Client: What is the target, and where does the binder sit?

Consultant: It is SepF, a bacterial cell division protein, from Marinitenerispora sediminis. The binder, a nanobody, covers one face of a helix and the neighboring strands and loops. All structures and binding effects here are computed predictions, with no experimental measurements behind them.

Client: The target sequence is MSITDAESLNSYHTLSQGDPAIRLTKALRYSPHDYQSAVSEISIRYREGRVISIDLSKMNPHQASRLVDFCSGMAAGSHGWIYRITDHAIIITPQG

The starting nanobody, our first parent sequence, is EVQLVESGGGLVQAGGSLRLSCVASGITSGMLNMAWYRQPPGNERDWVATIGFLTTEYADSVKGRFTVSRDNAKNTLYLQMNSLEPEDTATYYCWDRFQKIWGQGTLVTVSS

Structure prediction before any mutation:
Amino acid sequence: MSITDAESLNSYHTLSQGDPAIRLTKALRYSPHDYQSAVSEISIRYREGRVISIDLSKMNPHQASRLVDFCSGMAAGSHGWIYRITDHAIIITPQG
Amino acid sequence: EVQLVESGGGLVQAGGSLRLSCVASGITSGMLNMAWYRQPPGNERDWVATIGFLTTEYADSVKGRFTVSRDNAKNTLYLQMNSLEPEDTATYYCWDRFQKIWGQGTLVTVSS
């Protein structure tokens, strides 16, 4: 798992307070290599209320596009937000 | 709110080319999964092409003739249509899959 331990634990505690600015500054950074493990990890952290910055540059284009579609559907269904931040990166934020 | 506005339709002779544009306005997520559909006169709306995050897909009837692309800085989706045939005559719509919004459509007429 590519998420840093200290930042993850600290950001998780901060997100329980619901401050959007703090949630954005404490985003988990994730660089998946594989669709199946990424779906699992992202789903868990997103349901915990975490903001996740996802670098898709290590995935082939088809797996990356599928993962972005998964994230988009999850955000749409939960009234969260998803944004492209670069050609190969997105950020996904659950509703506060 | 998000609006999609298509443009670039018109009358063209068979064998010709057109480029359609779809401009997204309002708060967008960056056009992460967009599609073109077309509705021939008196028929249902048919899928034409999809552009995902890093992929494109095309209906068999348009492969090799149509190219979908995106300019993220301009929030604009394009459909380049080459080697047009009379059966390509339709109103063309853009669709944002996850925001579930349609544009108003732009009419393309291909004459023999």

Numbering is sequential along each chain. The first candidate changes T to V at position 28 in CDR1 and G to R at position 52 in CDR2. The old residues only graze target Y83 and S65, respectively. Assess whether this damages binding.

Consultant: It doesn't; predicted binding improves. V28 stays peripheral, while R52 rests against target S65 and forms a salt bridge with D69. Reaching that acidic side chain probably explains the gain, though neither edit appears alone. Both carry forward in the parent sequence.

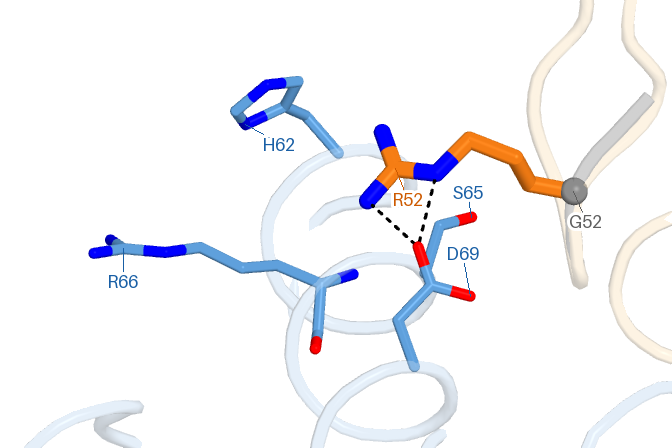
G to R at position 52, with the old side chain gray, the new one orange, and target H62, S65, R66 and D69 blue. Here and below, any dashes link polar atoms that lie close in one sampled model; the text goes by what most predictions agree on, which may be fewer bonds.

Client: Next come G to H at position 30 and N to S at position 33. G30 brushes target R84, and N33 hydrogen-bonds to D69. Does this give better affinity than the parent sequence?

Consultant: No, poorer predicted affinity. H30 only skims target W81, I82 and Y83, and the shorter serine loses the bond to D69, a plausible cost.

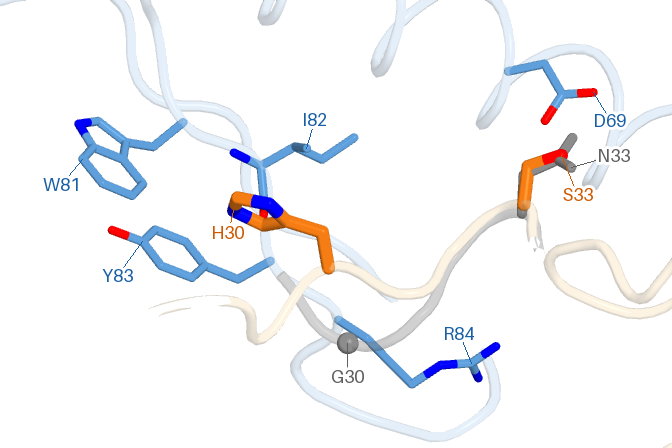
G to H at position 30 and N to S at position 33, with target D69 and W81 through R84.

Client: Take V to F at position 28 and L to Y at position 32. V28 grazes target Y83; L32 lies against V68, I82 and R84. Does the modelled complex tighten or loosen?

Consultant: It loosens considerably. F28 hardly reaches target W81. Y32 keeps leucine's partners and bonds to R84's backbone, but binder R97 loses its salt bridge with D69. The larger ring may shift the neighboring loops.

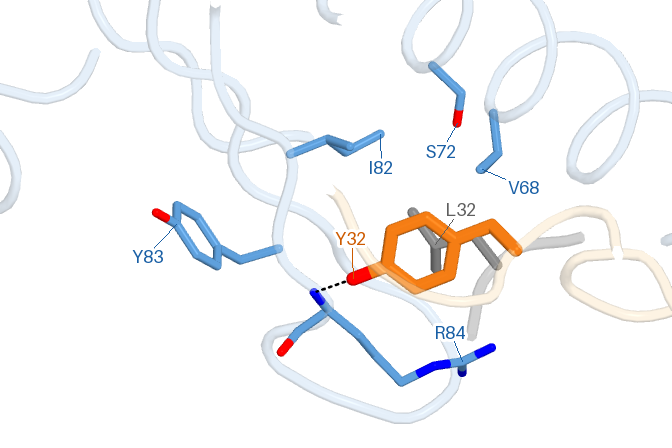
L to Y at position 32, with target V68, I82 and R84.

Client: Would N to K at position 33 and R to I at position 52 be expected to raise or lower binding? Both old residues engage target D69, and R52 also touches S65.

Consultant: Lower it sharply, most likely. K33 pairs with target D69 and bonds to S72, while I52 touches D69 and bonds to S65 through its backbone. Binder F53 loses target R84 and H88, so relocating the positive charge may unsettle CDR2.

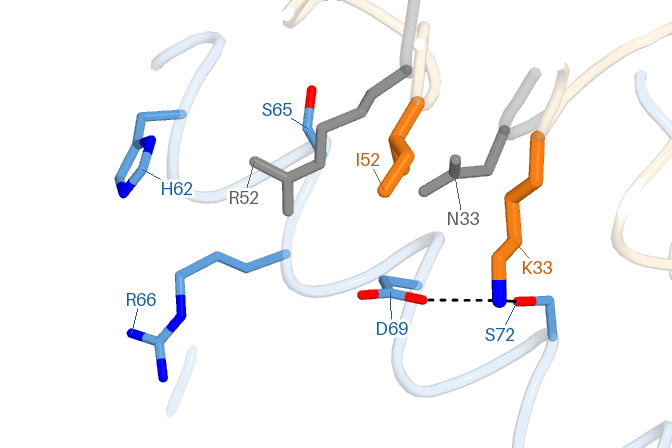
R to I at position 52 and N to K at position 33, with target S65, D69 and S72.

Client: Assess whether G to R at position 30, beside target R84, and N to F at position 33, replacing the hydrogen bond partner of D69, damage binding.

Consultant: They do; predicted binding suffers badly. R30 finds no lasting partner. F33 presses on target D69, and binder R97's salt bridge disappears. Covering a carboxylate with a nonpolar ring is probably costly.

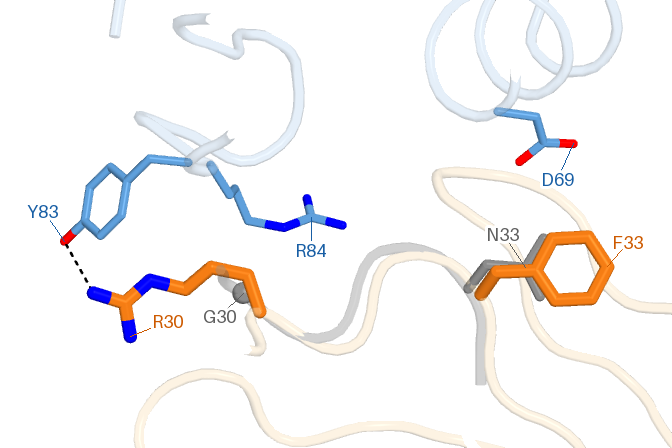
G to R at position 30 and N to F at position 33, with target D69, Y83 and R84.

Client: Do S to W at position 29 and N to K at position 33 give better affinity? S29 touches target I82 and bonds backbone to backbone with R84; N33 bonds to D69.

Consultant: No, computed affinity is poorer. W29 keeps serine's contacts and adds target S72, A75 and A76. K33 forms a salt bridge with D69 while binder R97 loses its own, so lysine may merely displace an existing partner.

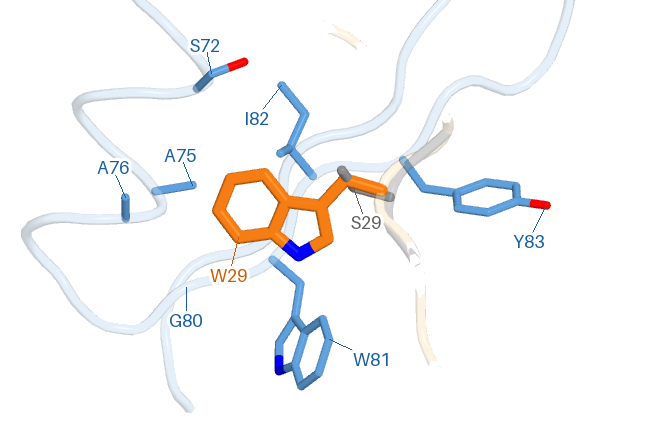
S to W at position 29, with target S72, A75, A76 and I82.

Client: Consider N to T at position 33 and R to G at position 52, replacing a hydrogen bond donor and a salt bridge partner of target D69. Does the modelled complex tighten or loosen?

Consultant: It loosens. T33 preserves the hydrogen bond, but G52 barely reaches target S65 and cannot pair with D69. That supports a contribution from arginine.

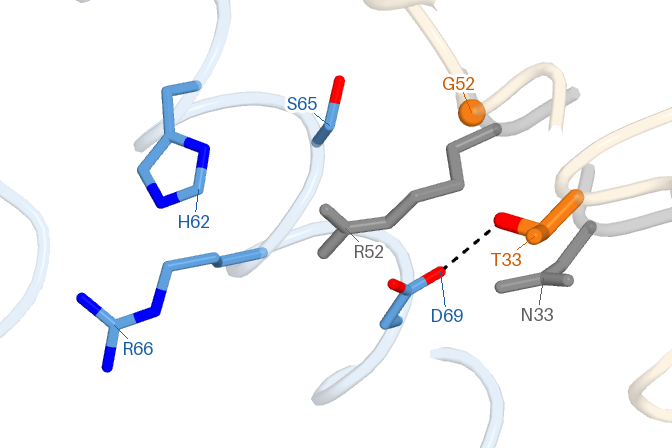
R to G at position 52 and N to T at position 33, with target S65 and D69.

Client: What about N to Y at position 33 and T to S at position 55? N33 bonds to target D69; T55 touches P61 and bonds to S65. Should binding rise or fall?

Consultant: It most likely falls a long way. The model cannot place this candidate reliably, so there are no trustworthy contacts to explain why.

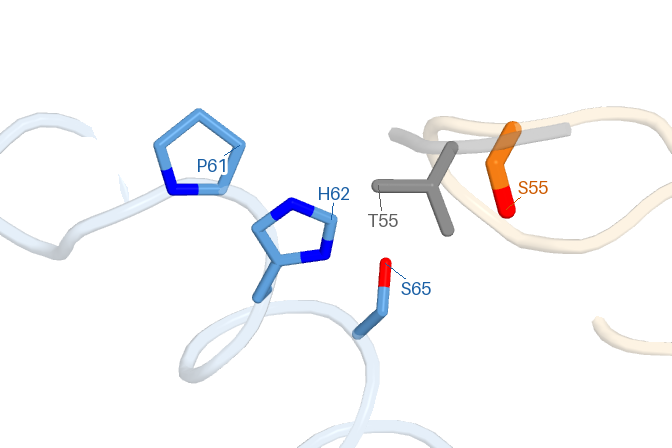
T to S at position 55, with target P61, H62 and S65.

Client: Assess whether R to A at position 52 with T to S at position 55 damages binding. R52 pairs with target D69, T55 touches P61, and both contact S65.

Consultant: It does; predicted binding suffers. Alanine gives up the salt bridge. S55 still bonds to target S65 but, lacking threonine's methyl group, no longer rests on P61. Either loss could contribute.

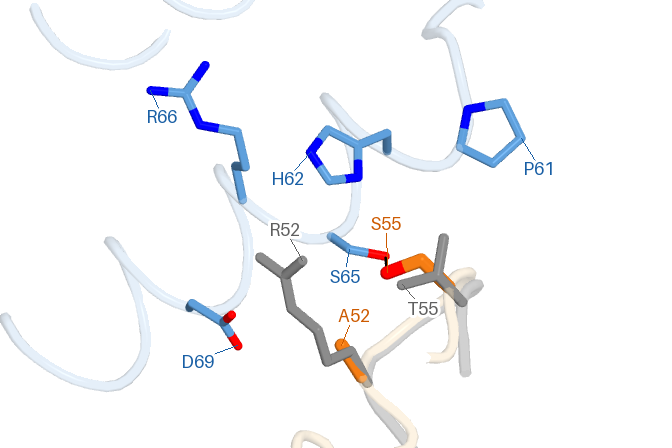
T to S at position 55 and R to A at position 52, with target P61, S65 and D69.

Client: Do L to I at position 32 and R to Y at position 52 give better affinity? L32 contacts target V68, I82 and R84; R52 contacts S65 and D69.

Consultant: No, much poorer predicted affinity. I32 misses target V68, and Y52 leans on D69 without offering a charge. Binder R97 and F98 also lose D69. Both shape and charge seem less well matched.

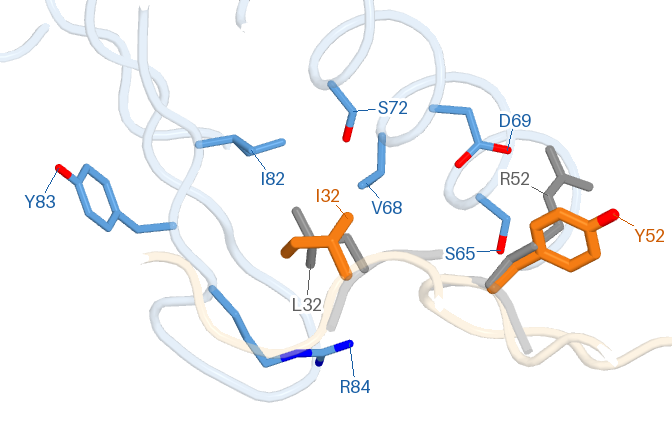
L to I at position 32 and R to Y at position 52, with target V68, D69, I82 and R84.

Client: Take G to A at position 30, near target R84, and N to L at position 33, where asparagine bonds to D69. Does the modelled complex tighten or loosen?

Consultant: It loosens greatly. A30 just brushes target I82. Leucine resembles asparagine in size but cannot hydrogen-bond to D69, and binder R97's salt bridge goes too, probably leaving that carboxylate short of polar partners.

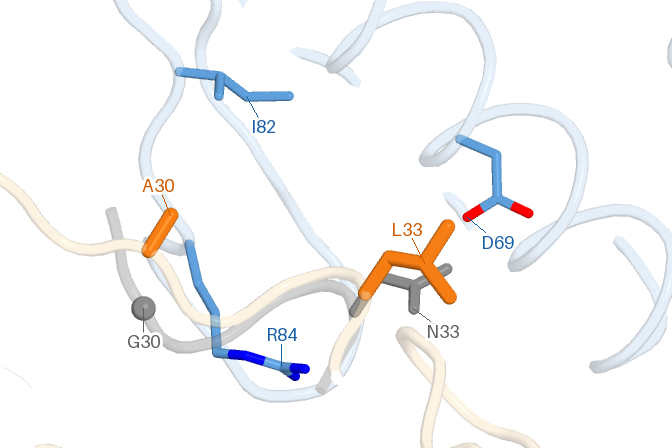
N to L at position 33 and G to A at position 30, with target D69, I82 and R84.

Client: Would S to F at position 29 and L to Y at position 54 be expected to raise or lower binding? S29 contacts target I82 and R84; L54 contacts P61, H88 and S65.

Consultant: Raise it, most likely. F29 spreads over target W81, I82 and Y83, keeping the backbone bond to R84. Y54 retains leucine's contacts, adds L56 and A64, and hydrogen-bonds to H88. Binder G30 also gains a backbone bond to R84. Broader packing by the rings plausibly helps, though their shares cannot be separated. Both edits join the parent sequence.

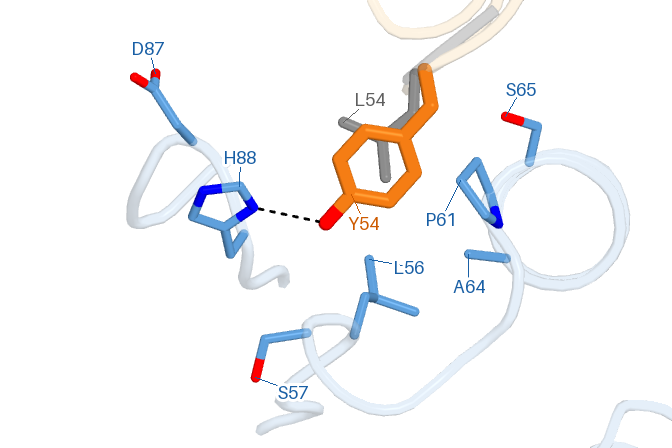
L to Y at position 54, with target L56, P61, A64, S65 and H88.

Client: Assess whether F to R at position 53 and F to L at position 98, in CDR3, damage binding. F53 nestles among target L56, V68, R84, D87, H88 and I90; F98 covers D69, S72 and G73.

Consultant: They do; predicted binding suffers severely, and no dependable arrangement emerges. A charge probably fits poorly among the nonpolar neighbors of position 53, but the edit at 98 may also matter.

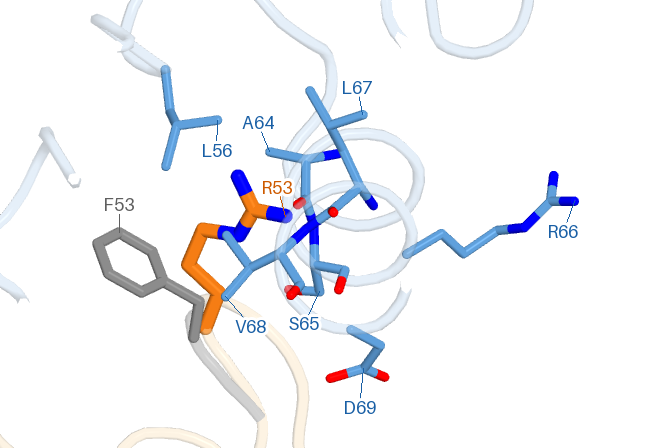
F to R at position 53, laid onto the earlier design's pose, with target L56, S65 and V68.

Client: Do R to K at position 52 and T to S at position 55 give better affinity? R52 contacts target S65 and D69; T55 now contacts P61, H62 and S65.

Consultant: No, far poorer computed affinity. K52 keeps both contacts, including the salt bridge, while S55 only grazes target S65. Losing threonine's contacts may matter, but the size of the drop is hard to explain from these alone.

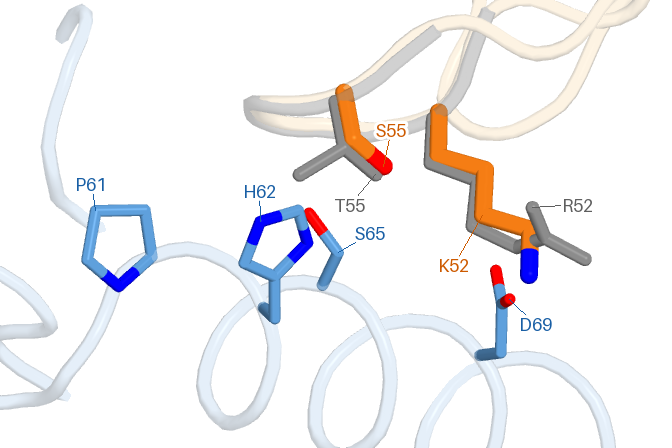
R to K at position 52 and T to S at position 55, with target P61, H62, S65 and D69.

Client: Consider G to Q at position 30 and N to Y at position 33. G30's backbone bonds to target R84, and N33 bonds to D69. Does the modelled complex tighten or loosen?

Consultant: It loosens. Q30 touches target Y83 and bonds to R84's backbone, but Y33 sits against D69 without a hydrogen bond, which may outweigh the added contact.

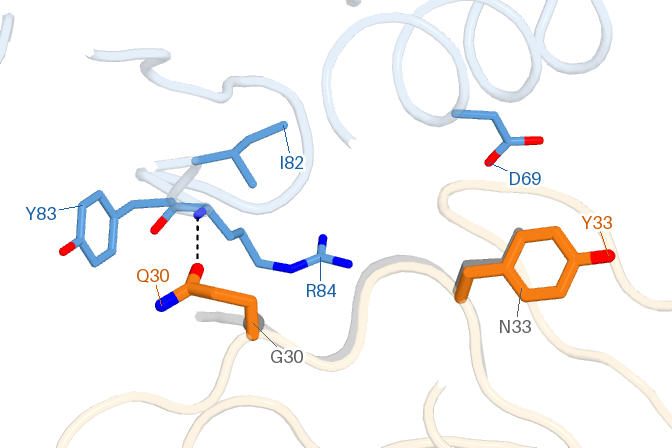
G to Q at position 30 and N to Y at position 33, with target D69, Y83 and R84.

Client: Would F to R at position 29 and F to N at position 53 be expected to raise or lower binding? F29 covers target W81 through Y83, and F53 sits among L56, V68, I90 and their neighbors.

Consultant: Lower it greatly, most likely. The candidate's placement is too uncertain to read contacts from. Polar replacements presumably sacrifice the packing these rings supply.

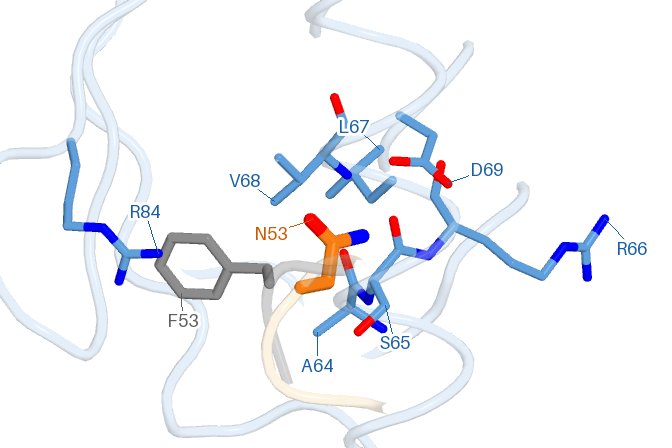
F to N at position 53, laid onto the earlier design's pose, with target S65, V68 and R84.

Client: Which design is best overall?

Consultant: The parent sequence carrying V28, F29, R52 and Y54, which is predicted to bind far better than the start, with a confidently modelled interface: EVQLVESGGGLVQAGGSLRLSCVASGIVFGMLNMAWYRQPPGNERDWVATIRFYTTEYADSVKGRFTVSRDNAKNTLYLQMNSLEPEDTATYYCWDRFQKIWGQGTLVTVSS

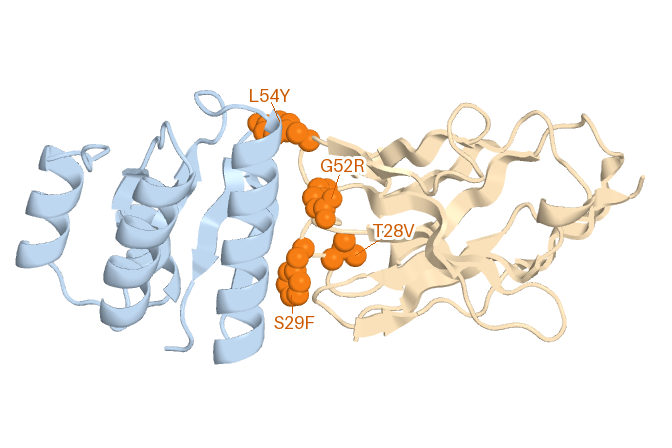
The whole final complex, target pale blue and binder pale orange, with side chains that differ from the start as orange spheres.

Client: What does this target want from a binder?

Consultant: The predictions favor aromatic packing alongside polar partners for target D69. On the binder, that means F29 along the target's W81 to Y83 strand, F53 and L32 around V68, Y54 between P61 and H88, and F98 on the helix. N33 offers D69 a hydrogen bond and R52 a positive charge, while G30's backbone meets R84 and T55 sits by P61, H62 and S65.

They disfavor nonpolar or aromatic side chains at 33 and 52, polar ones at 53, larger residues at 30, reshaping L32 and trimming T55 to serine. Lysine at 33 or 52 also fares poorly despite pairing with target D69. Since every edit comes with a partner, each single-position preference remains an inference.